The target is a pentapeptide repeat protein from Nostoc.

Target sequence: MDIEEFFSRLDAGENDFSGVDLSGAVLSEVDLSGINLSGADLSGAILCKTKLGGADLRDANLSGADLRGADLRVTRMEGVNLENANLLEVNWHGAEKYGAYFYNTVMPDGELLTEPNTYG

Starting binder sequence: NMLRKLERLIIASALILLAKKLGKNKELFDYLMKEYDKLFAELENEGFVVSPKSPEYKYFIGKHKDLIKKAINDKKAFDEFYKIFEDLQ

All structures and changes in binding described here are computational predictions, not measurements.

In the first trial, what happens on mutating the binder's leucine 17 to arginine?

Prediction: The variant is expected to be a much stronger binder, and it becomes the parent, the design on which further mutations are made. Leu17, in helix 1, rests against the target's Gly54, Val74 and Arg76. Arginine gives up Gly54 but adds hydrogen bonds to the backbone of target Val74 and Gly94 and a salt bridge with Glu96. These gains apparently outweigh both the nearby positive charge of target Arg76 and a lost salt bridge between binder Lys26 and target Asp31.

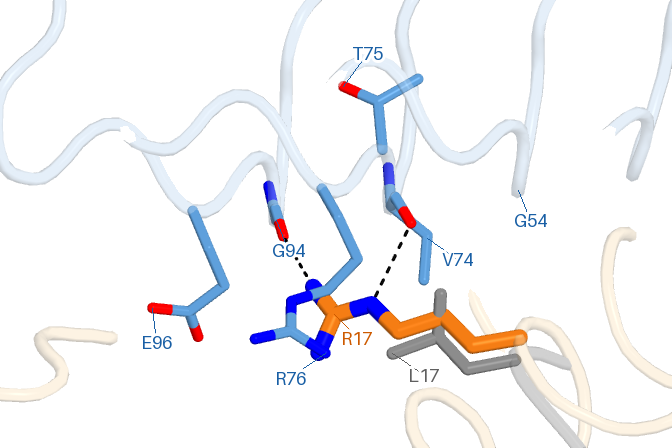
Leucine 17 to arginine, with the old side chain gray, the new one orange, and target residues including Val74, Arg76, Gly94 and Glu96 blue. Only one of the repeated predictions is pictured each time, with dashes for its possible hydrogen bonds; the text goes by what most predictions agree on, which may be fewer bonds.

What does changing tyrosine 36 to phenylalanine do in the binder's helix 2?

Prediction: A stronger binder is expected, and the mutation is kept. Tyrosine touches the target's Val74 and His93 and hydrogen bonds to the backbone of Gly94. Phenylalanine loses that bond but lies against all of these residues, which suggests that a plain ring fits here better than one carrying a hydroxyl.

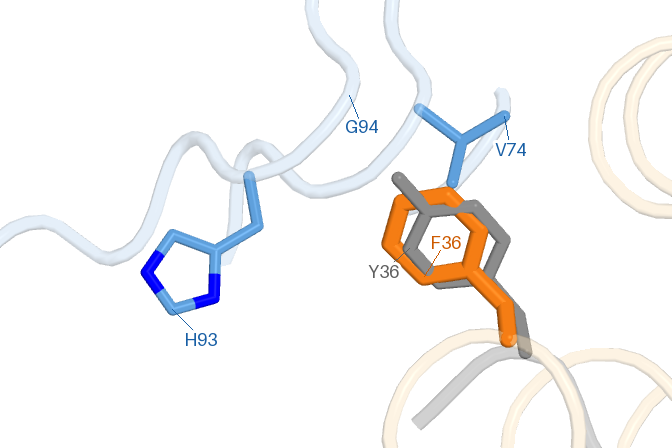
Tyrosine 36 to phenylalanine, beside target Val74, His93 and Gly94.

How does the binder fare on changing methionine 33 to histidine?

Prediction: It is expected to be a much weaker binder, so the parent stays. Met33, in helix 2, lies against the target's Gly53 and Arg73. The variant cannot be placed reliably on the target, so its contacts are unknown, but a rigid, polar ring may be a poor substitute for a flexible, nonpolar chain.

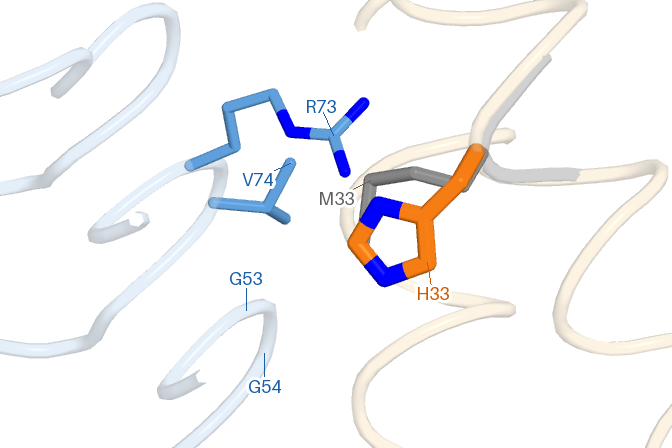
Methionine 33 to histidine, overlaid on the parent's pose near target Gly53, Arg73 and Val74.

Does mutating lysine 53 to glutamine, in a binder loop, make a difference?

Prediction: Binding is expected to stay about the same, and the parent is retained. The lysine has no lasting contact with the target, and glutamine only grazes the target's Tyr119 and Gly120, probably too lightly to matter.

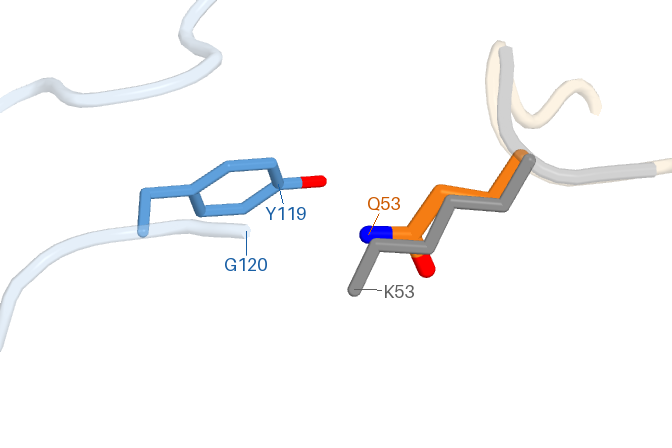
Lysine 53 to glutamine, near target Tyr119 and Gly120.

What about the binder's methionine 33 to serine?

Prediction: This variant is expected to be a far weaker binder and is set aside. As with histidine, no trustworthy bound arrangement emerges. Serine is probably too short to reproduce methionine's contacts with target Gly53 and Arg73, and both replacements point to a need for nonpolar reach.

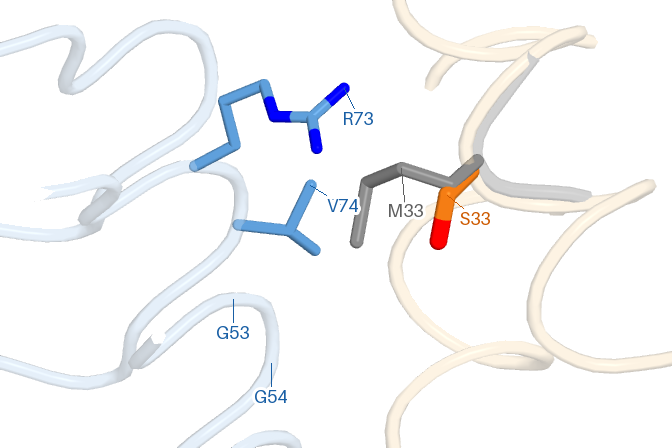
Methionine 33 to serine, overlaid on the parent's pose near target Gly53, Arg73 and Val74.

What follows from changing serine 13 to methionine in the binder's helix 1?

Prediction: The result is expected to be a stronger binder and becomes the parent. Serine hardly reaches the target's Val74, whereas methionine settles against both Val74 and Gly94, plausibly filling space that was empty. Binder Arg17 also gains a hydrogen bond to the backbone of target Thr75, while losing its salt bridge with Glu96.

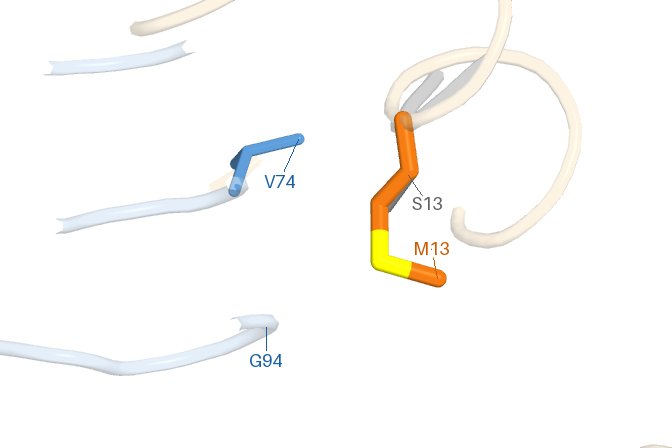
Serine 13 to methionine, beside target Val74 and Gly94.

What if one trial changes the binder's isoleucine 16 to histidine, arginine 17 to glutamine, lysine 20 to arginine and methionine 33 to alanine?

Prediction: A much weaker binder is expected, and none of these mutations is kept. In the parent, Ile16 touches target Val74, Arg17 bonds to the backbone of target Val74, Thr75 and Gly94, Lys20 bonds to the backbone of target Ser33, and Met33 meets target Gly53, Arg73 and Val74. The variant has no dependable placement, and the loss cannot be assigned to any one mutation.

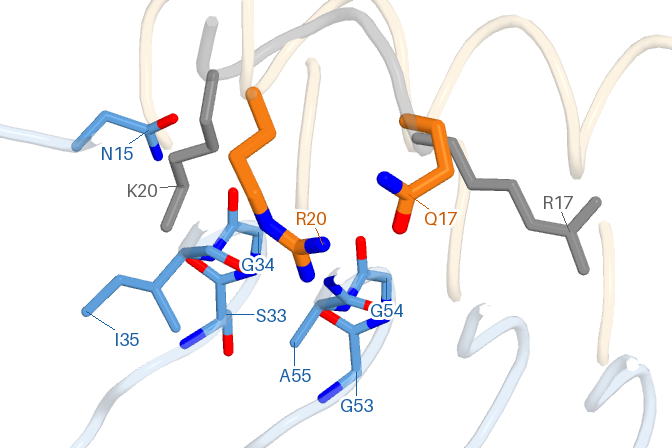
Lysine 20 to arginine and arginine 17 to glutamine, overlaid on the parent's pose near target residues including Ser33, Gly34 and Gly54.

How does phenylalanine 40 to tryptophan, in helix 2, affect the binder?

Prediction: It is expected to bind about as well as the parent, which remains in place. Phenylalanine rests on the target's His93. Tryptophan adds a hydrogen bond to that residue and reaches target Gly94, while binder Lys20 loses touch with target Gly34. The added contacts bring no clear net benefit.

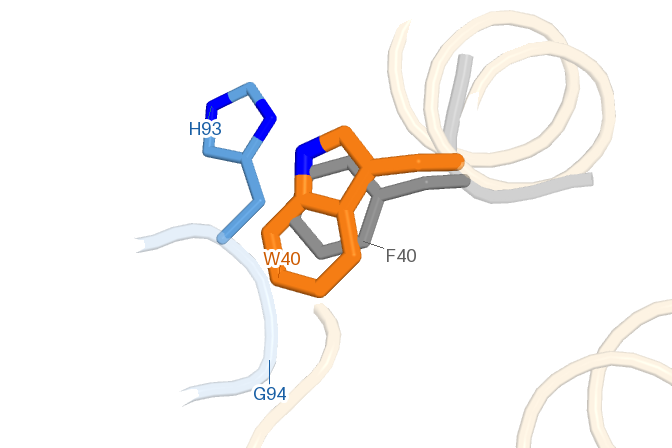
Phenylalanine 40 to tryptophan, beside target His93 and Gly94.

And phenylalanine 78 to tyrosine, in the binder's helix 4?

Prediction: No real change in binding is expected, and the mutation is not carried forward. Neither side chain stays in contact with the target, so the added hydroxyl seems to have no partner there.

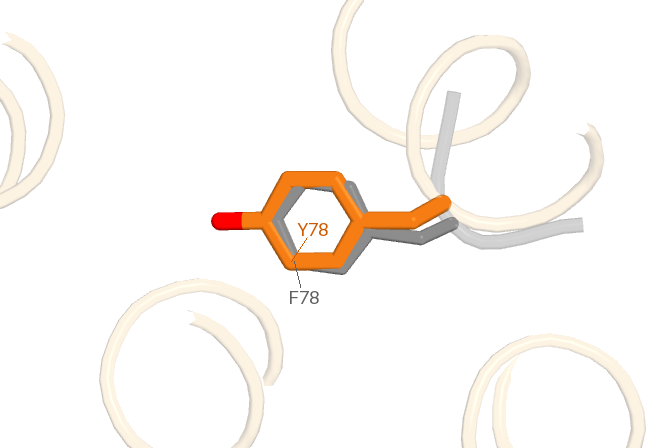
Phenylalanine 78 to tyrosine, with no target residue close enough to show.

What comes of mutating the binder's aspartate 37 to glutamine?

Prediction: The variant is expected to be a much weaker binder, so aspartate stays. From helix 2, Asp37 lies against the target's Arg73 and forms a salt bridge with it. Glutamine hydrogen bonds to target Arg73 and His93 instead, but a neutral amide apparently cannot make up for the lost pairing of charges.

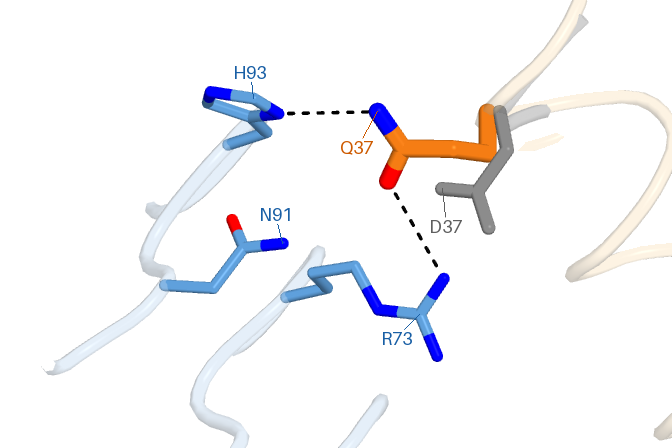
Aspartate 37 to glutamine, near target Arg73, Asn91 and His93.

Where does phenylalanine 40 to leucine leave the binder?

Prediction: It is expected to be a weaker binder, and the parent is unchanged. Both side chains touch the target's His93, so the contacts alone do not explain the drop. A flat aromatic ring may cover the histidine better than a branched chain does.

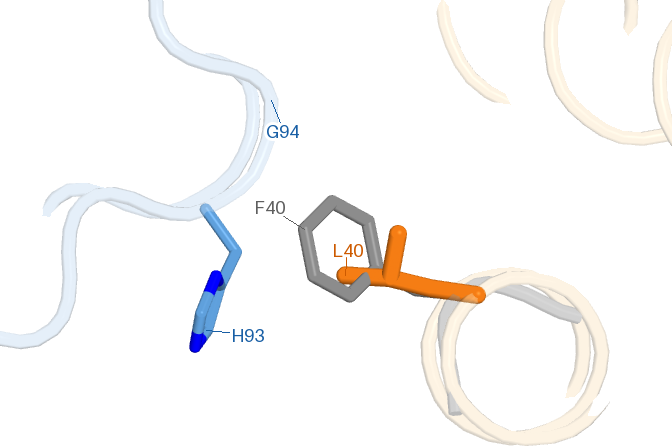
Phenylalanine 40 to leucine, beside target His93 and Gly94.

What happens when a trial combines the binder mutations asparagine 25 to serine, phenylalanine 40 to tryptophan, proline 52 to glutamine and isoleucine 72 to glutamate?

Prediction: Together they are expected to make a stronger binder, and all pass into the new parent. In a binder loop, Pro52 only brushes target Glu96. Glutamine lies against the target's Glu96, Tyr98 and Tyr119, hydrogen bonds to the backbone of Lys97, and uses its own backbone to bond with Tyr98. Binder Arg17 regains its salt bridge with target Glu96, and binder Lys53 now meets target Tyr119.

Trp40 again engages target His93 and Gly94, though alone it made little difference. Binder positions 25, in a loop, and 72, in helix 3, have no sustained target contact before or after. Gln52 is therefore a plausible contributor, but no trial isolates it.

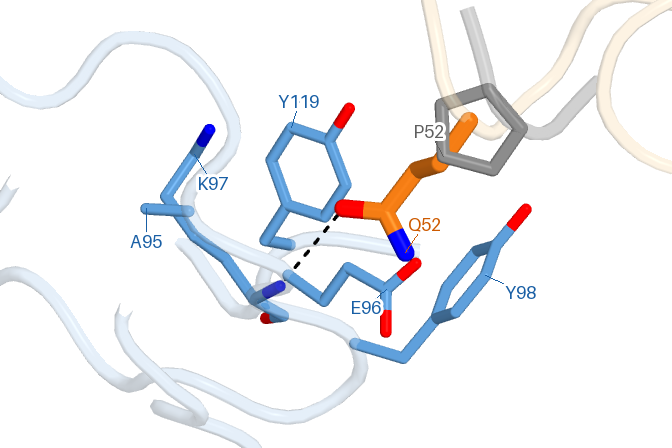
Proline 52 to glutamine, with target residues including Glu96, Lys97, Tyr98 and Tyr119.

What is the effect of the binder's aspartate 37 to tyrosine?

Prediction: A far weaker binder is expected, and the mutation is dropped. The salt bridge with target Arg73 gives way to a glancing contact. Binder Phe36 picks up contact with that arginine, but binder Met33 loses target Gly53 and Val74, and binder Gln52 loses its bond to target Lys97. As with glutamine, the missing negative charge is a likely cause.

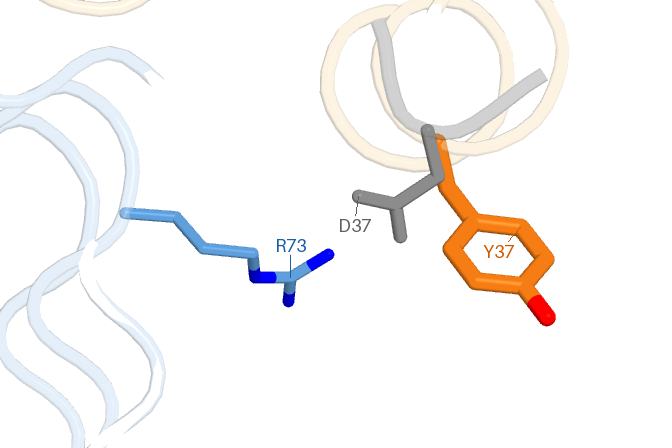
Aspartate 37 to tyrosine, beside target Arg73.

How does the binder respond to tryptophan 40 to tyrosine?

Prediction: It is expected to be about level with the parent, which keeps tryptophan. Tyrosine still rests on target His93 but lacks the hydrogen bond to it and the contact with Gly94. Given the similar showing of phenylalanine and the poorer one of leucine, an aromatic ring seems to be what counts.

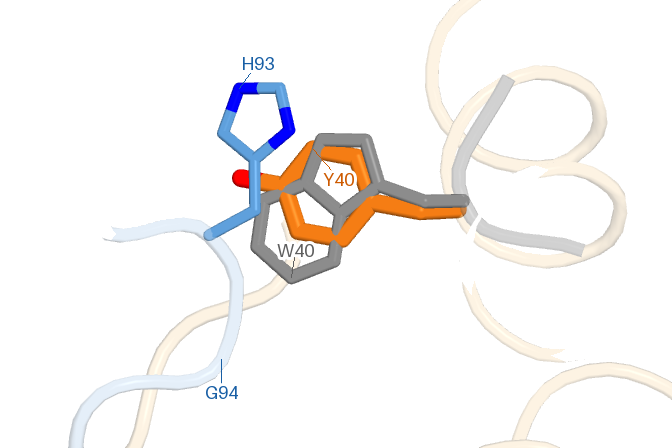
Tryptophan 40 to tyrosine, beside target His93 and Gly94.

What does arginine 17 to phenylalanine do to the binder?

Prediction: This is expected to be a weaker binder, so arginine remains. Phenylalanine touches the target's Asp56 and Arg76 but cannot supply the hydrogen bonds to the backbone of Val74, Thr75 and Gly94, or the salt bridge with Glu96. Binder Tyr57 also loses contact with target Glu96. As the comparison with leucine suggested, nonpolar bulk seems less useful here than arginine's polar tip.

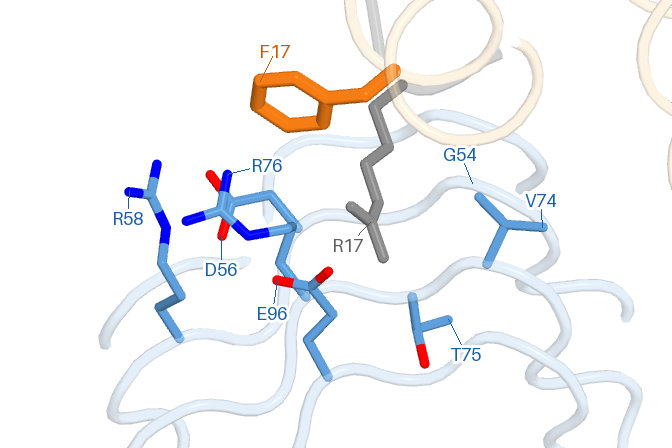
Arginine 17 to phenylalanine, with target residues including Asp56, Val74, Arg76 and Glu96.

What about the binder's phenylalanine 36 to isoleucine?

Prediction: The variant is expected to be a much weaker binder and is not kept. Phenylalanine spans the target's Val74, His93 and Gly94, while isoleucine reaches only Val74. Binder Met13 also loses target Gly94, binder Arg17 loses its bond to target Thr75, and binder Asp37 sits less snugly against target Arg73. The ring may thus support its neighbors' fit as well as its own.

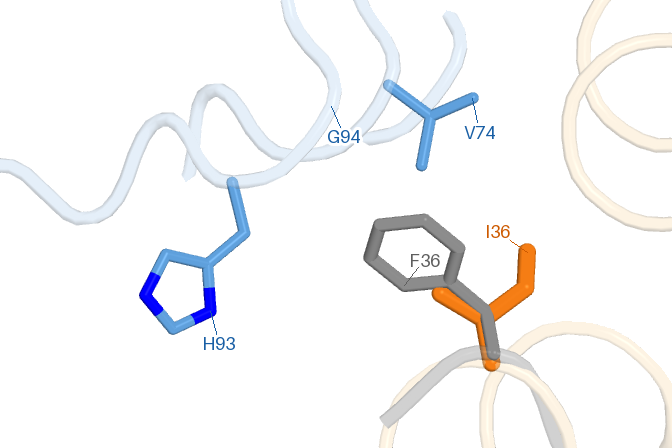
Phenylalanine 36 to isoleucine, beside target Val74, His93 and Gly94.

What happens with phenylalanine 36 to tyrosine, which restores the binder's starting residue?

Prediction: A much weaker binder is expected, so phenylalanine stays. Tyrosine keeps contact with target Val74 but trades close packing against His93 and Gly94 for hydrogen bonds to their backbone. Binder Met33 loses target Gly53 and Val74, and binder Asp37 fits less closely against target Arg73. Accommodating the hydroxyl may disturb the seating of helix 2, consistent with the earlier preference for phenylalanine.

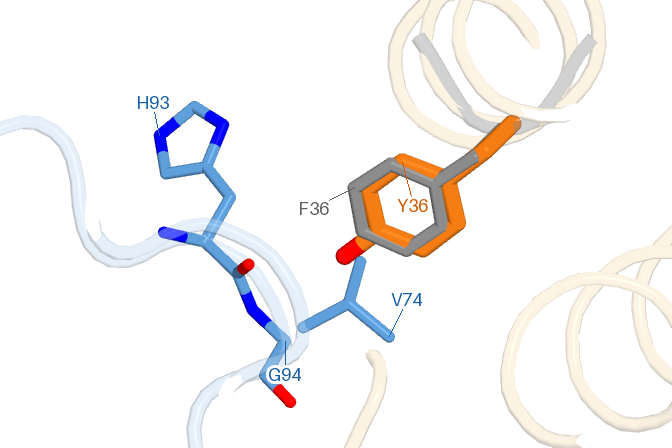
Phenylalanine 36 to tyrosine, beside target Val74, His93 and Gly94.

What results from phenylalanine 29 to arginine, in the binder's helix 2?

Prediction: Binding is expected to be essentially unchanged, and the parent stands. Phenylalanine lies against the target's Ser33 and arginine only skims it, suggesting that this contact contributes little.

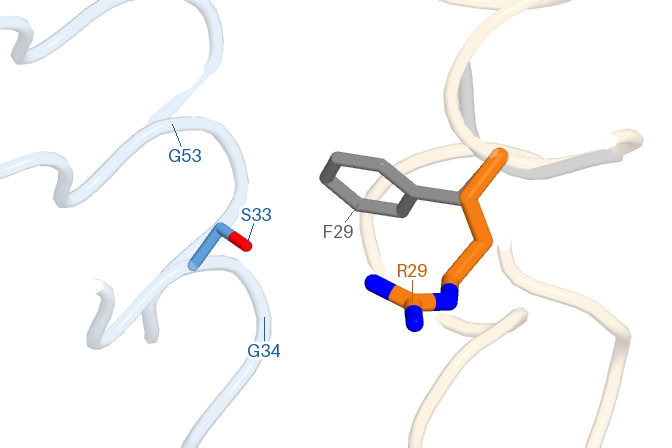
Phenylalanine 29 to arginine, near target Ser33, Gly34 and Gly53.

Which design comes out best overall?

It is the last parent, which differs from the start by carrying Met13, Arg17, Ser25, Phe36, Trp40, Gln52 and Glu72, and is expected to be a much stronger binder.

Final binder sequence: NMLRKLERLIIAMALIRLAKKLGKSKELFDYLMKEFDKLWAELENEGFVVSQKSPEYKYFIGKHKDLIKKAENDKKAFDEFYKIFEDLQ

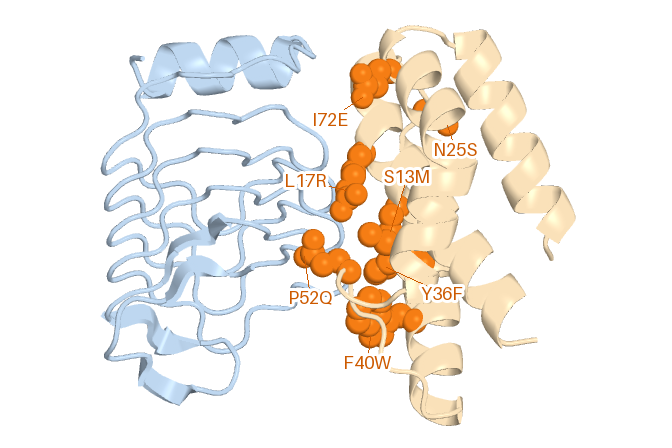
The final complex, with the target pale blue, the binder pale orange, and side chains that differ from the start as orange spheres.

What does this target want from a binder?

The predictions favor nonpolar packing from binder helices 1 and 2 around the target's Val74 and neighboring loops. On the binder, that means methionine at 13 and 33 and phenylalanine at 36, alongside Ile16, which is never varied alone. They also favor arginine at binder position 17, reaching the target's loop backbone and Glu96, a negatively charged aspartate at 37 facing target Arg73, and an aromatic ring at 40 against target His93. Binder Gln52 may usefully extend the interface toward target Tyr98, though its own share is uncertain.

On the binder, the predictions argue against histidine or serine at 33, isoleucine or tyrosine at 36, neutral replacements at 37, nonpolar ones at 17, and leucine at 40. A new hydrogen bond is not expected to strengthen binding here when it costs close packing or the salt bridge to target Arg73.